Engineering a nanobody against a bacterial PAS domain protein

The target is a bacterial PAS domain-containing protein, and the binder is a nanobody. Nothing here was measured: both the structures and the outcomes are computed predictions.

Target sequence: MDFLTITQHELDNCDPDALDFGVIRMDRSGVVVFYNVAETRISGLSKSQVEGRAFFSEIGICMHNFMVGHKFEQPGDLDELVDYVLTLRMDPTPVTLRLLRQGDEKYQYLLIQPI

Starting nanobody: EVQLVESGGGVVQPGGSLRLSCAASGFTFSSYVMSWVRQAPGKGPEWVSSISGKGDIILYADSVKGRFTISRDNSKNTLYLQMNSLRPEDTALYYCARDDGGFYGNYFDYSSQGTLVTVSS

Computed backbone of the complex, before any changes:
Amino acid sequence: MDFLTITQHELDNCDPDALDFGVIRMDRSGVVVFYNVAETRISGLSKSQVEGRAFFSEIGICMHNFMVGHKFEQPGDLDELVDYVLTLRMDPTPVTLRLLRQGDEKYQYLLIQPI
Amino acid sequence: EVQLVESGGGVVQPGGSLRLSCAASGFTFSSYVMSWVRQAPGKGPEWVSSISGKGDIILYADSVKGRFTISRDNSKNTLYLQMNSLRPEDTALYYCARDDGGFYGNYFDYSSQGTLVTVSS
Repeated sequence: MDFLTITQHELDNCDPDALDFGVIRMDRSGVVVFYNVAETRISGLSKSQVEGRAFFSEIGICMHNFMVGHKFEQPGDLDELVDYVLTLRMDPTPVTLRLLRQGDEKYQYLLIQPI
Repeated sequence: EVQLVESGGGVVQPGGSLRLSCAASGFTFSSYVMSWVRQAPGKGPEWVSSISGKGDIILYADSVKGRFTISRDNSKNTLYLQMNSLRPEDTALYYCARDDGGFYGNYFDYSSQGTLVTVSS
């Protein structure tokens, strides 16, 4: 499945650990419900360190801004690509982020593709 | 005013141990991710380790994993780095930093001046 074209229905119904890009599945309040293996390799954090936590206030604090985290706080549909640089363990890592939430679906997604 | 004051540096032989401390004041220590960073002579800064405000999320650089232990005592507003099995390549200026970016984007808004660790025979 492709990072740019995968739909929320496909994400909701696949095993995110089968994907080769980072997947952070959150509930509608921003609490992480699934942190896939690809993202554990990108970040160095384990699933147990991240799942159950509010992502933008506890883990990815730097992303709690108008470019990323605040967009999830807005009502309505969201499907947006954001060019971003993560500083993972002081190592600048250019990424494309995809911010994804459709309709009244249970989950919303932050997808991460290293460049 | 935010202040970070480190101590515990010195000269040690290879295979030895040192414990660094970083005393924090002027902010709610338990609310912040804290990091240790080192800078070897003539090189850029290298991230060593980070610890969450509660102390329950910890990451290490691959070069120190298994040898160094980061910890914090929130009742004493103090961050620690226990360095075991020291090697000559660990020789550097070590400083602590308050990290307002978390685990996806280090943002060191305040740092200490540093304490020199020298590992040589």

Numbering is sequential along each chain, not by an antibody scheme, and residues belong to the binder unless marked as the target's. The nanobody's third hypervariable loop lies against the target, with G101, F103, Y104 and N106 making backbone hydrogen bonds. To one side, V37, P45, W47 and F108 surround target M90. Elsewhere, I57 and L59 rest on the target surface, and D56 forms a salt bridge with target R53. Each step modifies the best design so far, called the template.

Step 1. The substitutions are F103→L/Y104→N. F103 rests on target L45, while Y104 hydrogen-bonds to target Y35 and E39 and sits among target F55, I59, M63, L86 and L88. With both in place, the target is predicted to be engaged far worse than by the template. No reliable pose emerges, and the loss cannot be assigned to either ring alone.

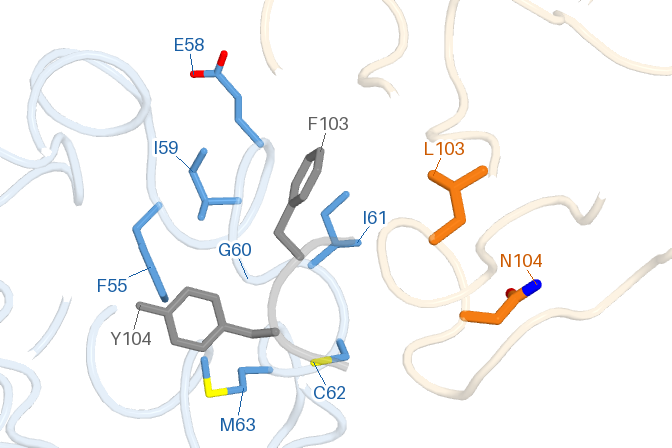
F103→L/Y104→N is laid onto the earlier pose near target F55, I59 and M63, with old side chains gray, new ones orange and target residues blue. Each close-up shows one of several predicted models, with close polar atoms joined by dashes; some don't hold up in repeat predictions, and the text doesn't count them.

Step 2. N106→G removes a residue that hydrogen-bonds to the backbone of target T87 and M90 and leans on the latter. The computed reading is probably no real difference in affinity, and the template stays. Glycine only grazes target T87, so the asparagine side chain appears dispensable.

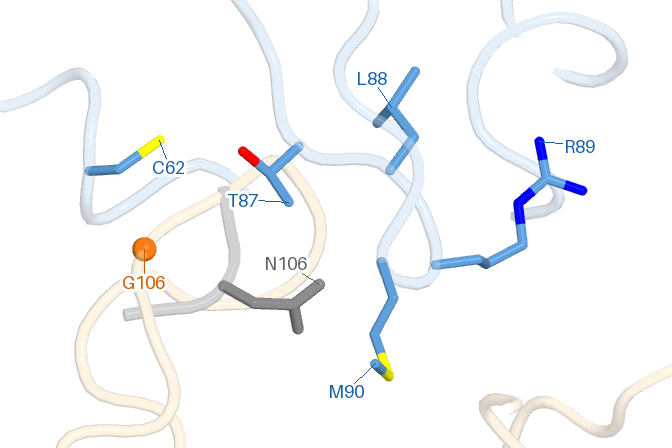
N106→G is shown near target T87, R89 and M90.

Step 3. Y104→R replaces the tyrosine that reaches through a largely hydrophobic pocket to target Y35 and E39. Following this substitution, the modelled complex shows severely impaired binding. The nanobody cannot be placed with confidence, probably because a flexible, charged chain is a poor match for a site that fits an aromatic ring.

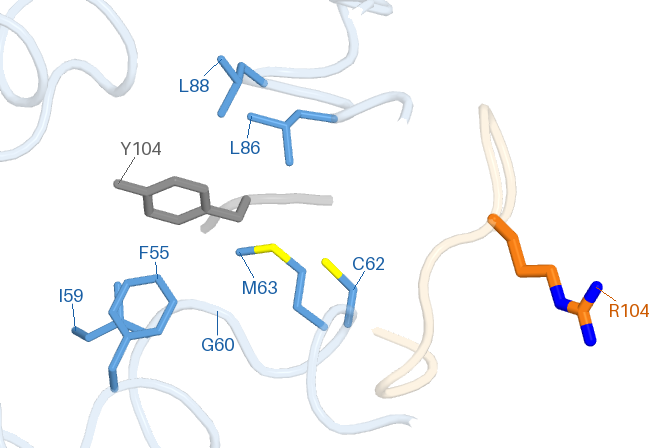
Y104→R is laid onto the earlier pose among target F55, M63, L86 and L88.

Step 4. In G53→R/D100→L, the glycine has no stable target contact and the aspartate only brushes target I61. The model suggests that the pair enhances recognition, and it becomes the template. Binder R53 hydrogen-bonds to the backbone of target S57, while L100 lightly touches target I61 and C62. Either the new bond or the removal of a charge beside nonpolar residues could be responsible.

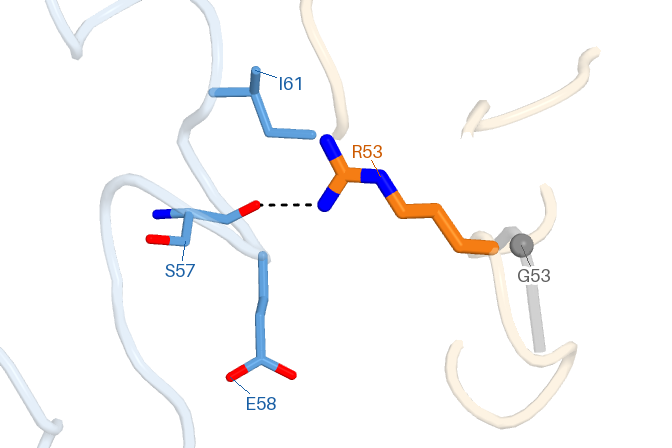
G53→R is shown near target S57, E58 and I61.

Step 5. Y107→N changes a loop residue with no lasting target contact. With it in place, predicted engagement is better than the template's, and the substitution is kept. N107 also stays clear of the target, but G105 gains a backbone hydrogen bond with target T87, suggesting an indirect effect on loop shape.

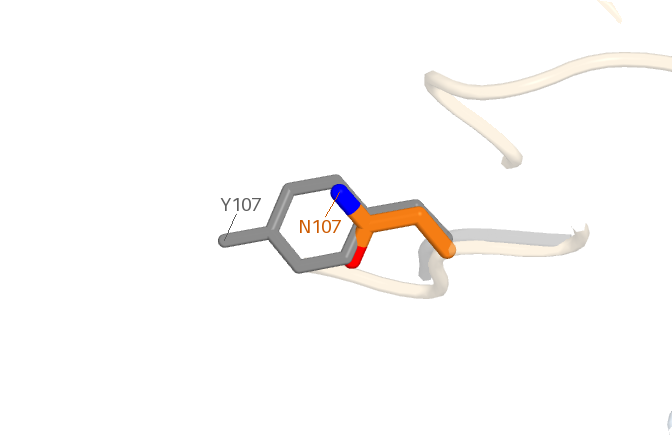
Y107→N is shown with no target residue close enough to draw.

Step 6. G102→F adds a ring where glycine skims target I59 and I61. The prediction points to a large loss in affinity. F102 merely grazes target E58, and G101 loses its backbone bond to target C62. The loop may need glycine's small size or flexibility here.

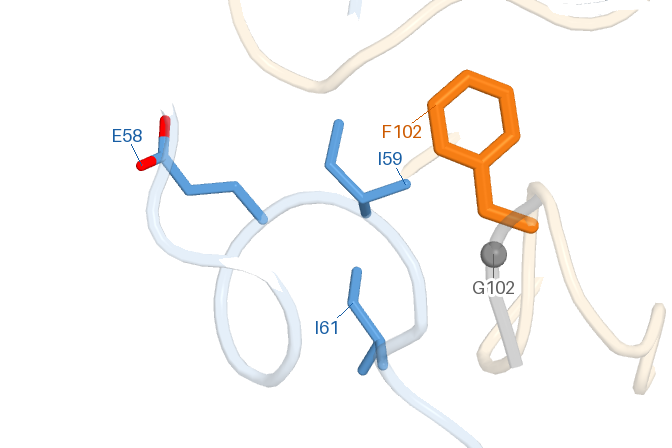
G102→F is shown near target E58, I59 and I61.

Step 7. L59→F/G105→Y alters a leucine lying against target G44, L45 and R89, and the glycine bonded to target T87. Following these substitutions, computed binding is greatly impaired. F59 keeps the same partners, whereas Y105 trades the backbone bond for packing against target C62 and V85 through T87. That trade is suspect, but this step cannot separate the two changes.

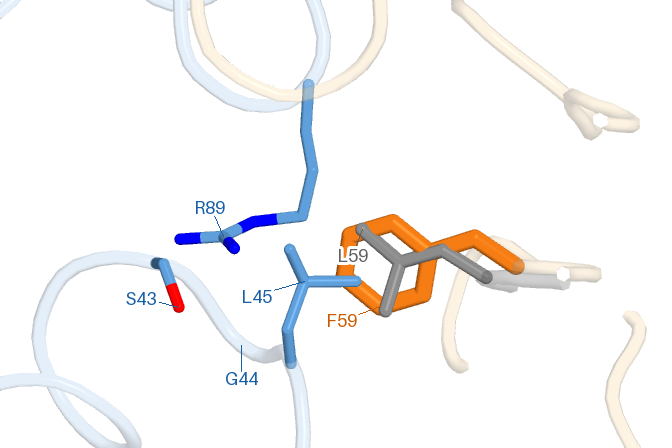
L59→F is shown near target G44, L45 and R89.

Step 8. V33→D puts a carboxylate where valine lightly touches target I61. The model suggests that this hinders recognition. D33 keeps the faint contact, but binder R53 loses its bond to target S57, L59 leaves target R89, and Y104 loses its backbone bond to target T87. A charge here may unsettle the neighbouring loops.

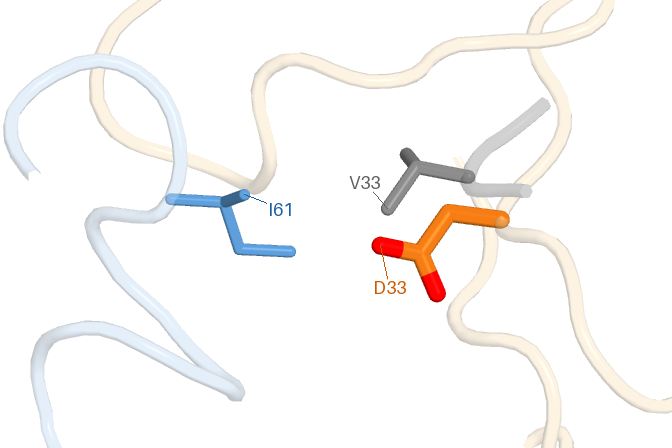
V33→D is shown beside target I61.

Step 9. S52→N enlarges a residue with no steady partner on the target. With asparagine in place, the target is expected to be engaged better, and this variant becomes the template. N52 just reaches target R53, while F103 loses its backbone bond to target I59. These contacts do not explain the gain.

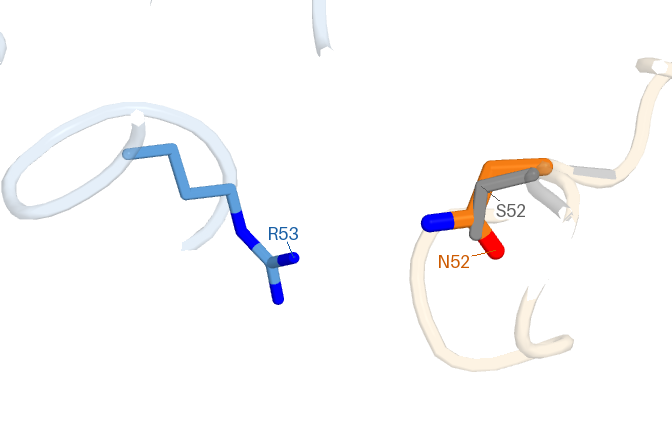
S52→N is shown beside target R53.

Step 10. I57→W replaces an isoleucine resting on target Q49 and R53. The computed verdict is probably a large loss in affinity. Tryptophan additionally reaches target L45 and I59, but F103 loses its packing on target L45, and I58 its backbone bond to target Q49. Although other bonds form, the bulky ring seems to displace useful contacts.

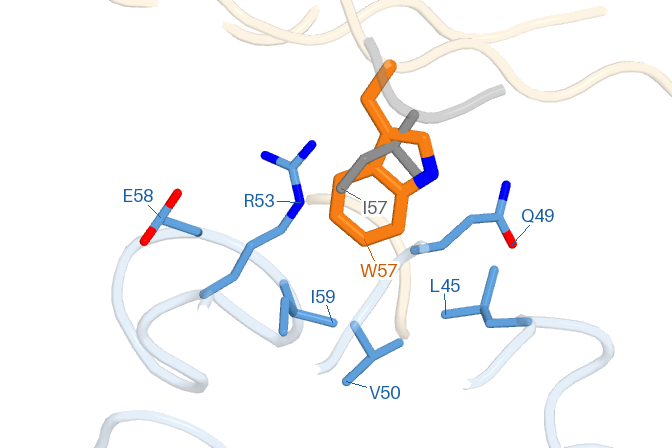
I57→W is shown among target L45, Q49, R53 and I59.

Step 11. G101→V changes a glycine whose backbone bonds to that of target C62. Following this substitution, the complex shows much weaker predicted binding. Valine packs against target C62 without the bond, and hydrogen bonds also vanish from binder R53 to target S57 and from N106 to target T87 and R89. Branching close to the backbone may distort the loop.

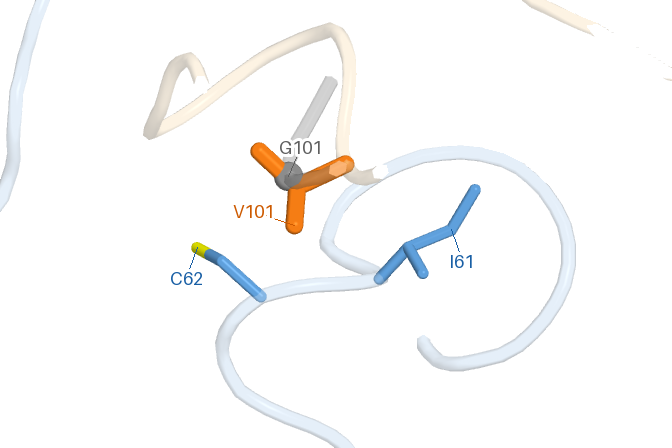
G101→V is shown beside target I61 and C62.

Step 12. Y104→S/F108→M replaces the pocket tyrosine and a phenylalanine lying against target M90. The model suggests that the pair severely hinders recognition. No dependable pose is found. Losing the tyrosine is a plausible cause, given step 3, but the effect of M108 is unresolved.

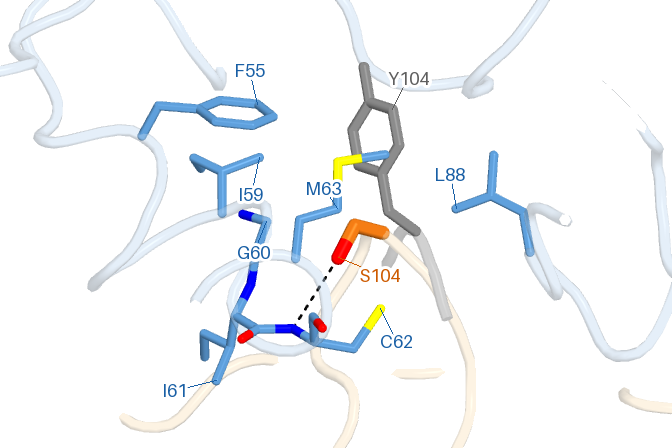
Y104→S is shown near target F55, I59, M63 and L88.

Step 13. G105→Y, now alone, replaces the glycine bonded to the backbone of target T87. With it in place, modelled engagement is far worse than the template's. The ring meets target C62, L86 and T87, but the backbone bond disappears, as do the contact of Y104 with target L88 and the bond from N106 to target R89. This substitution could therefore account for step 7.

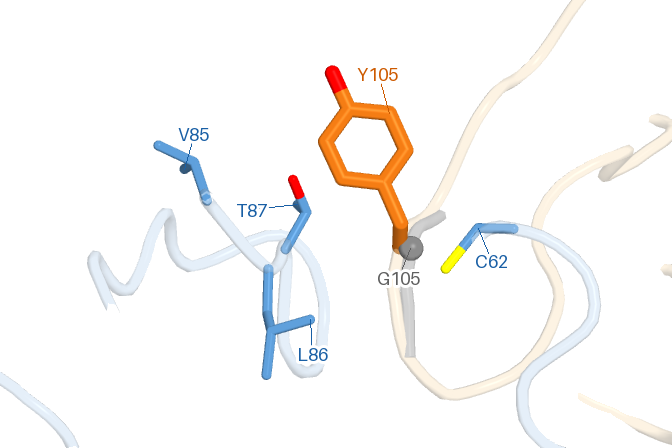
G105→Y is shown near target C62, V85, L86 and T87.

Step 14. G105→K puts a flexible, charged chain at the same position beside target T87. The predicted result is probably a large drop in affinity. Lysine lies against target C62 and T87, and the same hydrogen bonds are lost. Since such different side chains behave alike, close backbone approach probably requires glycine.

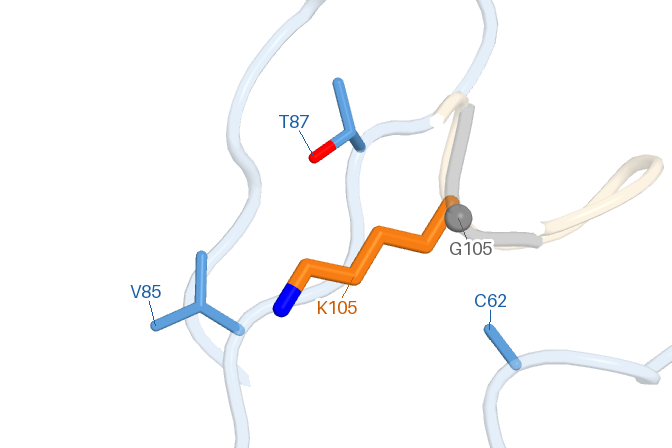
G105→K is shown near target C62, V85 and T87.

Step 15. I57→T makes the residue packed against target Q49 and R53 smaller and polar. Following this change, computed binding is greatly impaired. Threonine hydrogen-bonds to both partners instead of packing on them. Together with step 10, this suggests a site suited to a medium-sized nonpolar side chain.

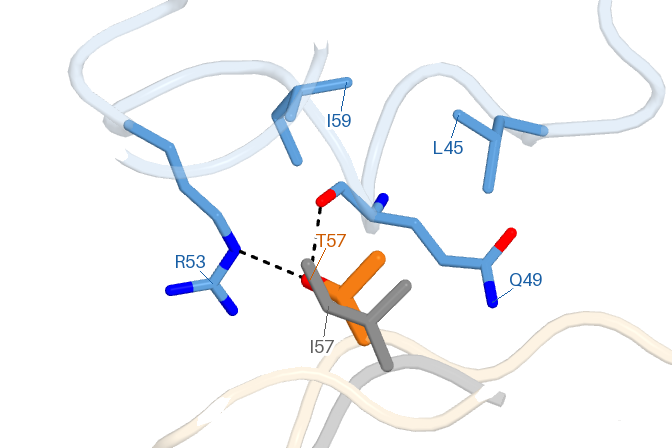
I57→T is shown near target L45, Q49 and R53.

Step 16. G101→F places a ring on the glycine bonded to target C62. The model suggests that recognition is essentially unaffected, and the template stays. Phenylalanine loses the bond but lies against target I61 and C62, which may compensate. Unlike valine, it does not branch next to the backbone, and N106 keeps its hydrogen bonds.

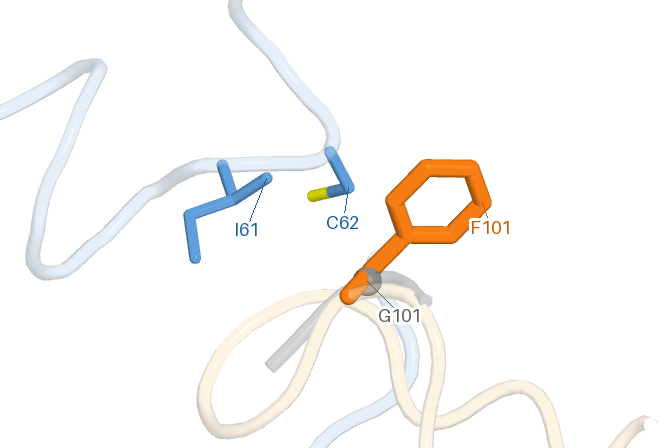
G101→F is shown beside target I61 and C62.

Step 17. Y104→N, by itself, shortens the residue that spans the pocket to target Y35 and E39. With it in place, the target is predicted to be engaged far worse. Asparagine retains packing only with target G60 and M63, and G105 loses its bond to target T87. It seems too short to fill the pocket or reach the polar partners.

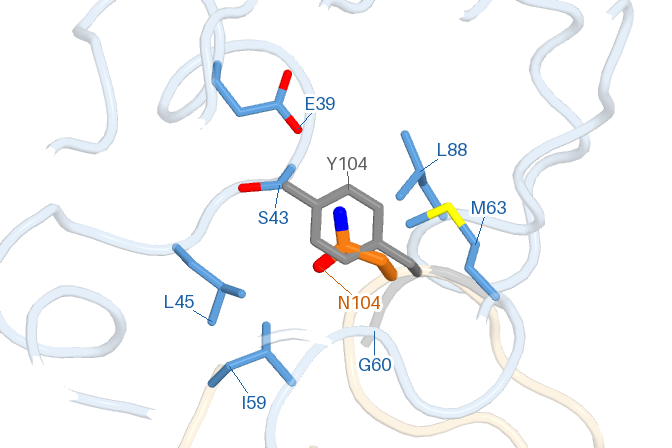
Y104→N is shown among target E39, G60, M63 and L88.

Step 18. L59→H replaces a leucine that now rests on target G44 and L45. The computed reading is probably a large loss in affinity. Histidine keeps both contacts, reaches target R89 and bonds to the backbone of target G44. However, G105 and N106 lose their bonds to target T87 and R89, respectively, so the local gains may come at the expense of the loop's seating.

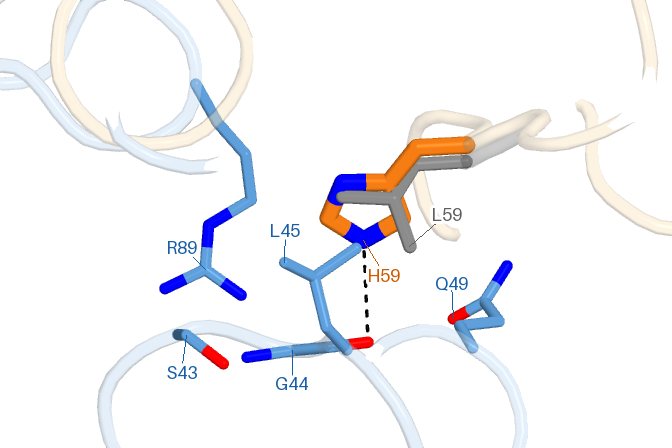
L59→H is shown near target G44, L45 and R89.

Step 19. N52→H/R53→P changes the asparagine that grazes target R53 and the binder arginine bonded to target S57. Following these substitutions, modelled binding is severely impaired. H52 brushes target R53 and E58, P53 makes no lasting contact, and G105 loses its bond to target T87. Proline may also constrain the loop, but neither change is tested alone.

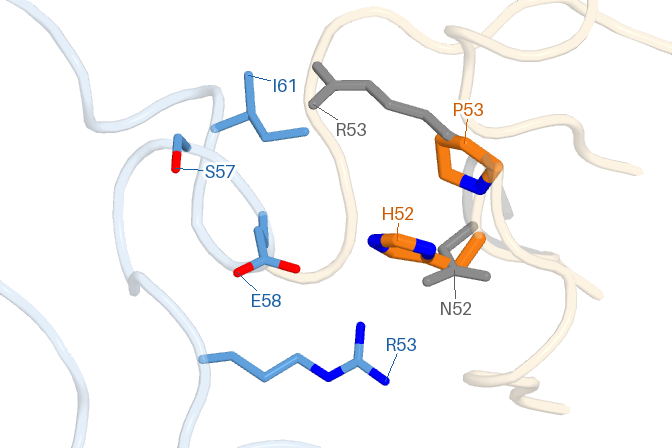
N52→H/R53→P is shown near target R53, S57, E58 and I61.

The best design is the template from step 9, carrying S52→N/G53→R/D100→L/Y107→N. It is predicted to bind far better than the starting nanobody, and its interface is modelled with confidence.

Final nanobody: EVQLVESGGGVVQPGGSLRLSCAASGFTFSSYVMSWVRQAPGKGPEWVSSINRKGDIILYADSVKGRFTISRDNSKNTLYLQMNSLRPEDTALYYCARDLGGFYGNNFDYSSQGTLVTVSS

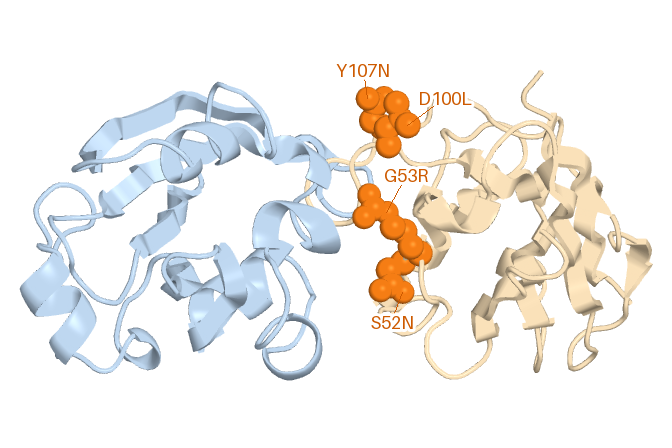
The final complex is shown with the target pale blue, the binder pale orange and the side chains that differ from the start as orange spheres.

For this target, the predictions favor tyrosine at binder position 104, filling the hydrophobic pocket and bonding to target Y35 and E39. They favor glycine at 102 and 105, apparently to let the loop lie close, and medium aliphatic side chains at 57 and 59. The nonpolar cluster around target M90 and the D56 salt bridge persist, though neither is tested in isolation. The gains come from the margins: asparagine at 52 and 107, and arginine at 53 together with leucine at 100.

Glycine at 106 and phenylalanine at 101 appear tolerated. The predictions argue against valine at 101, aspartate at 33, histidine at 59, and a bulky or polar residue at 57. They also caution against adding side-chain contacts that cost the loop its backbone bonds to target T87 and R89.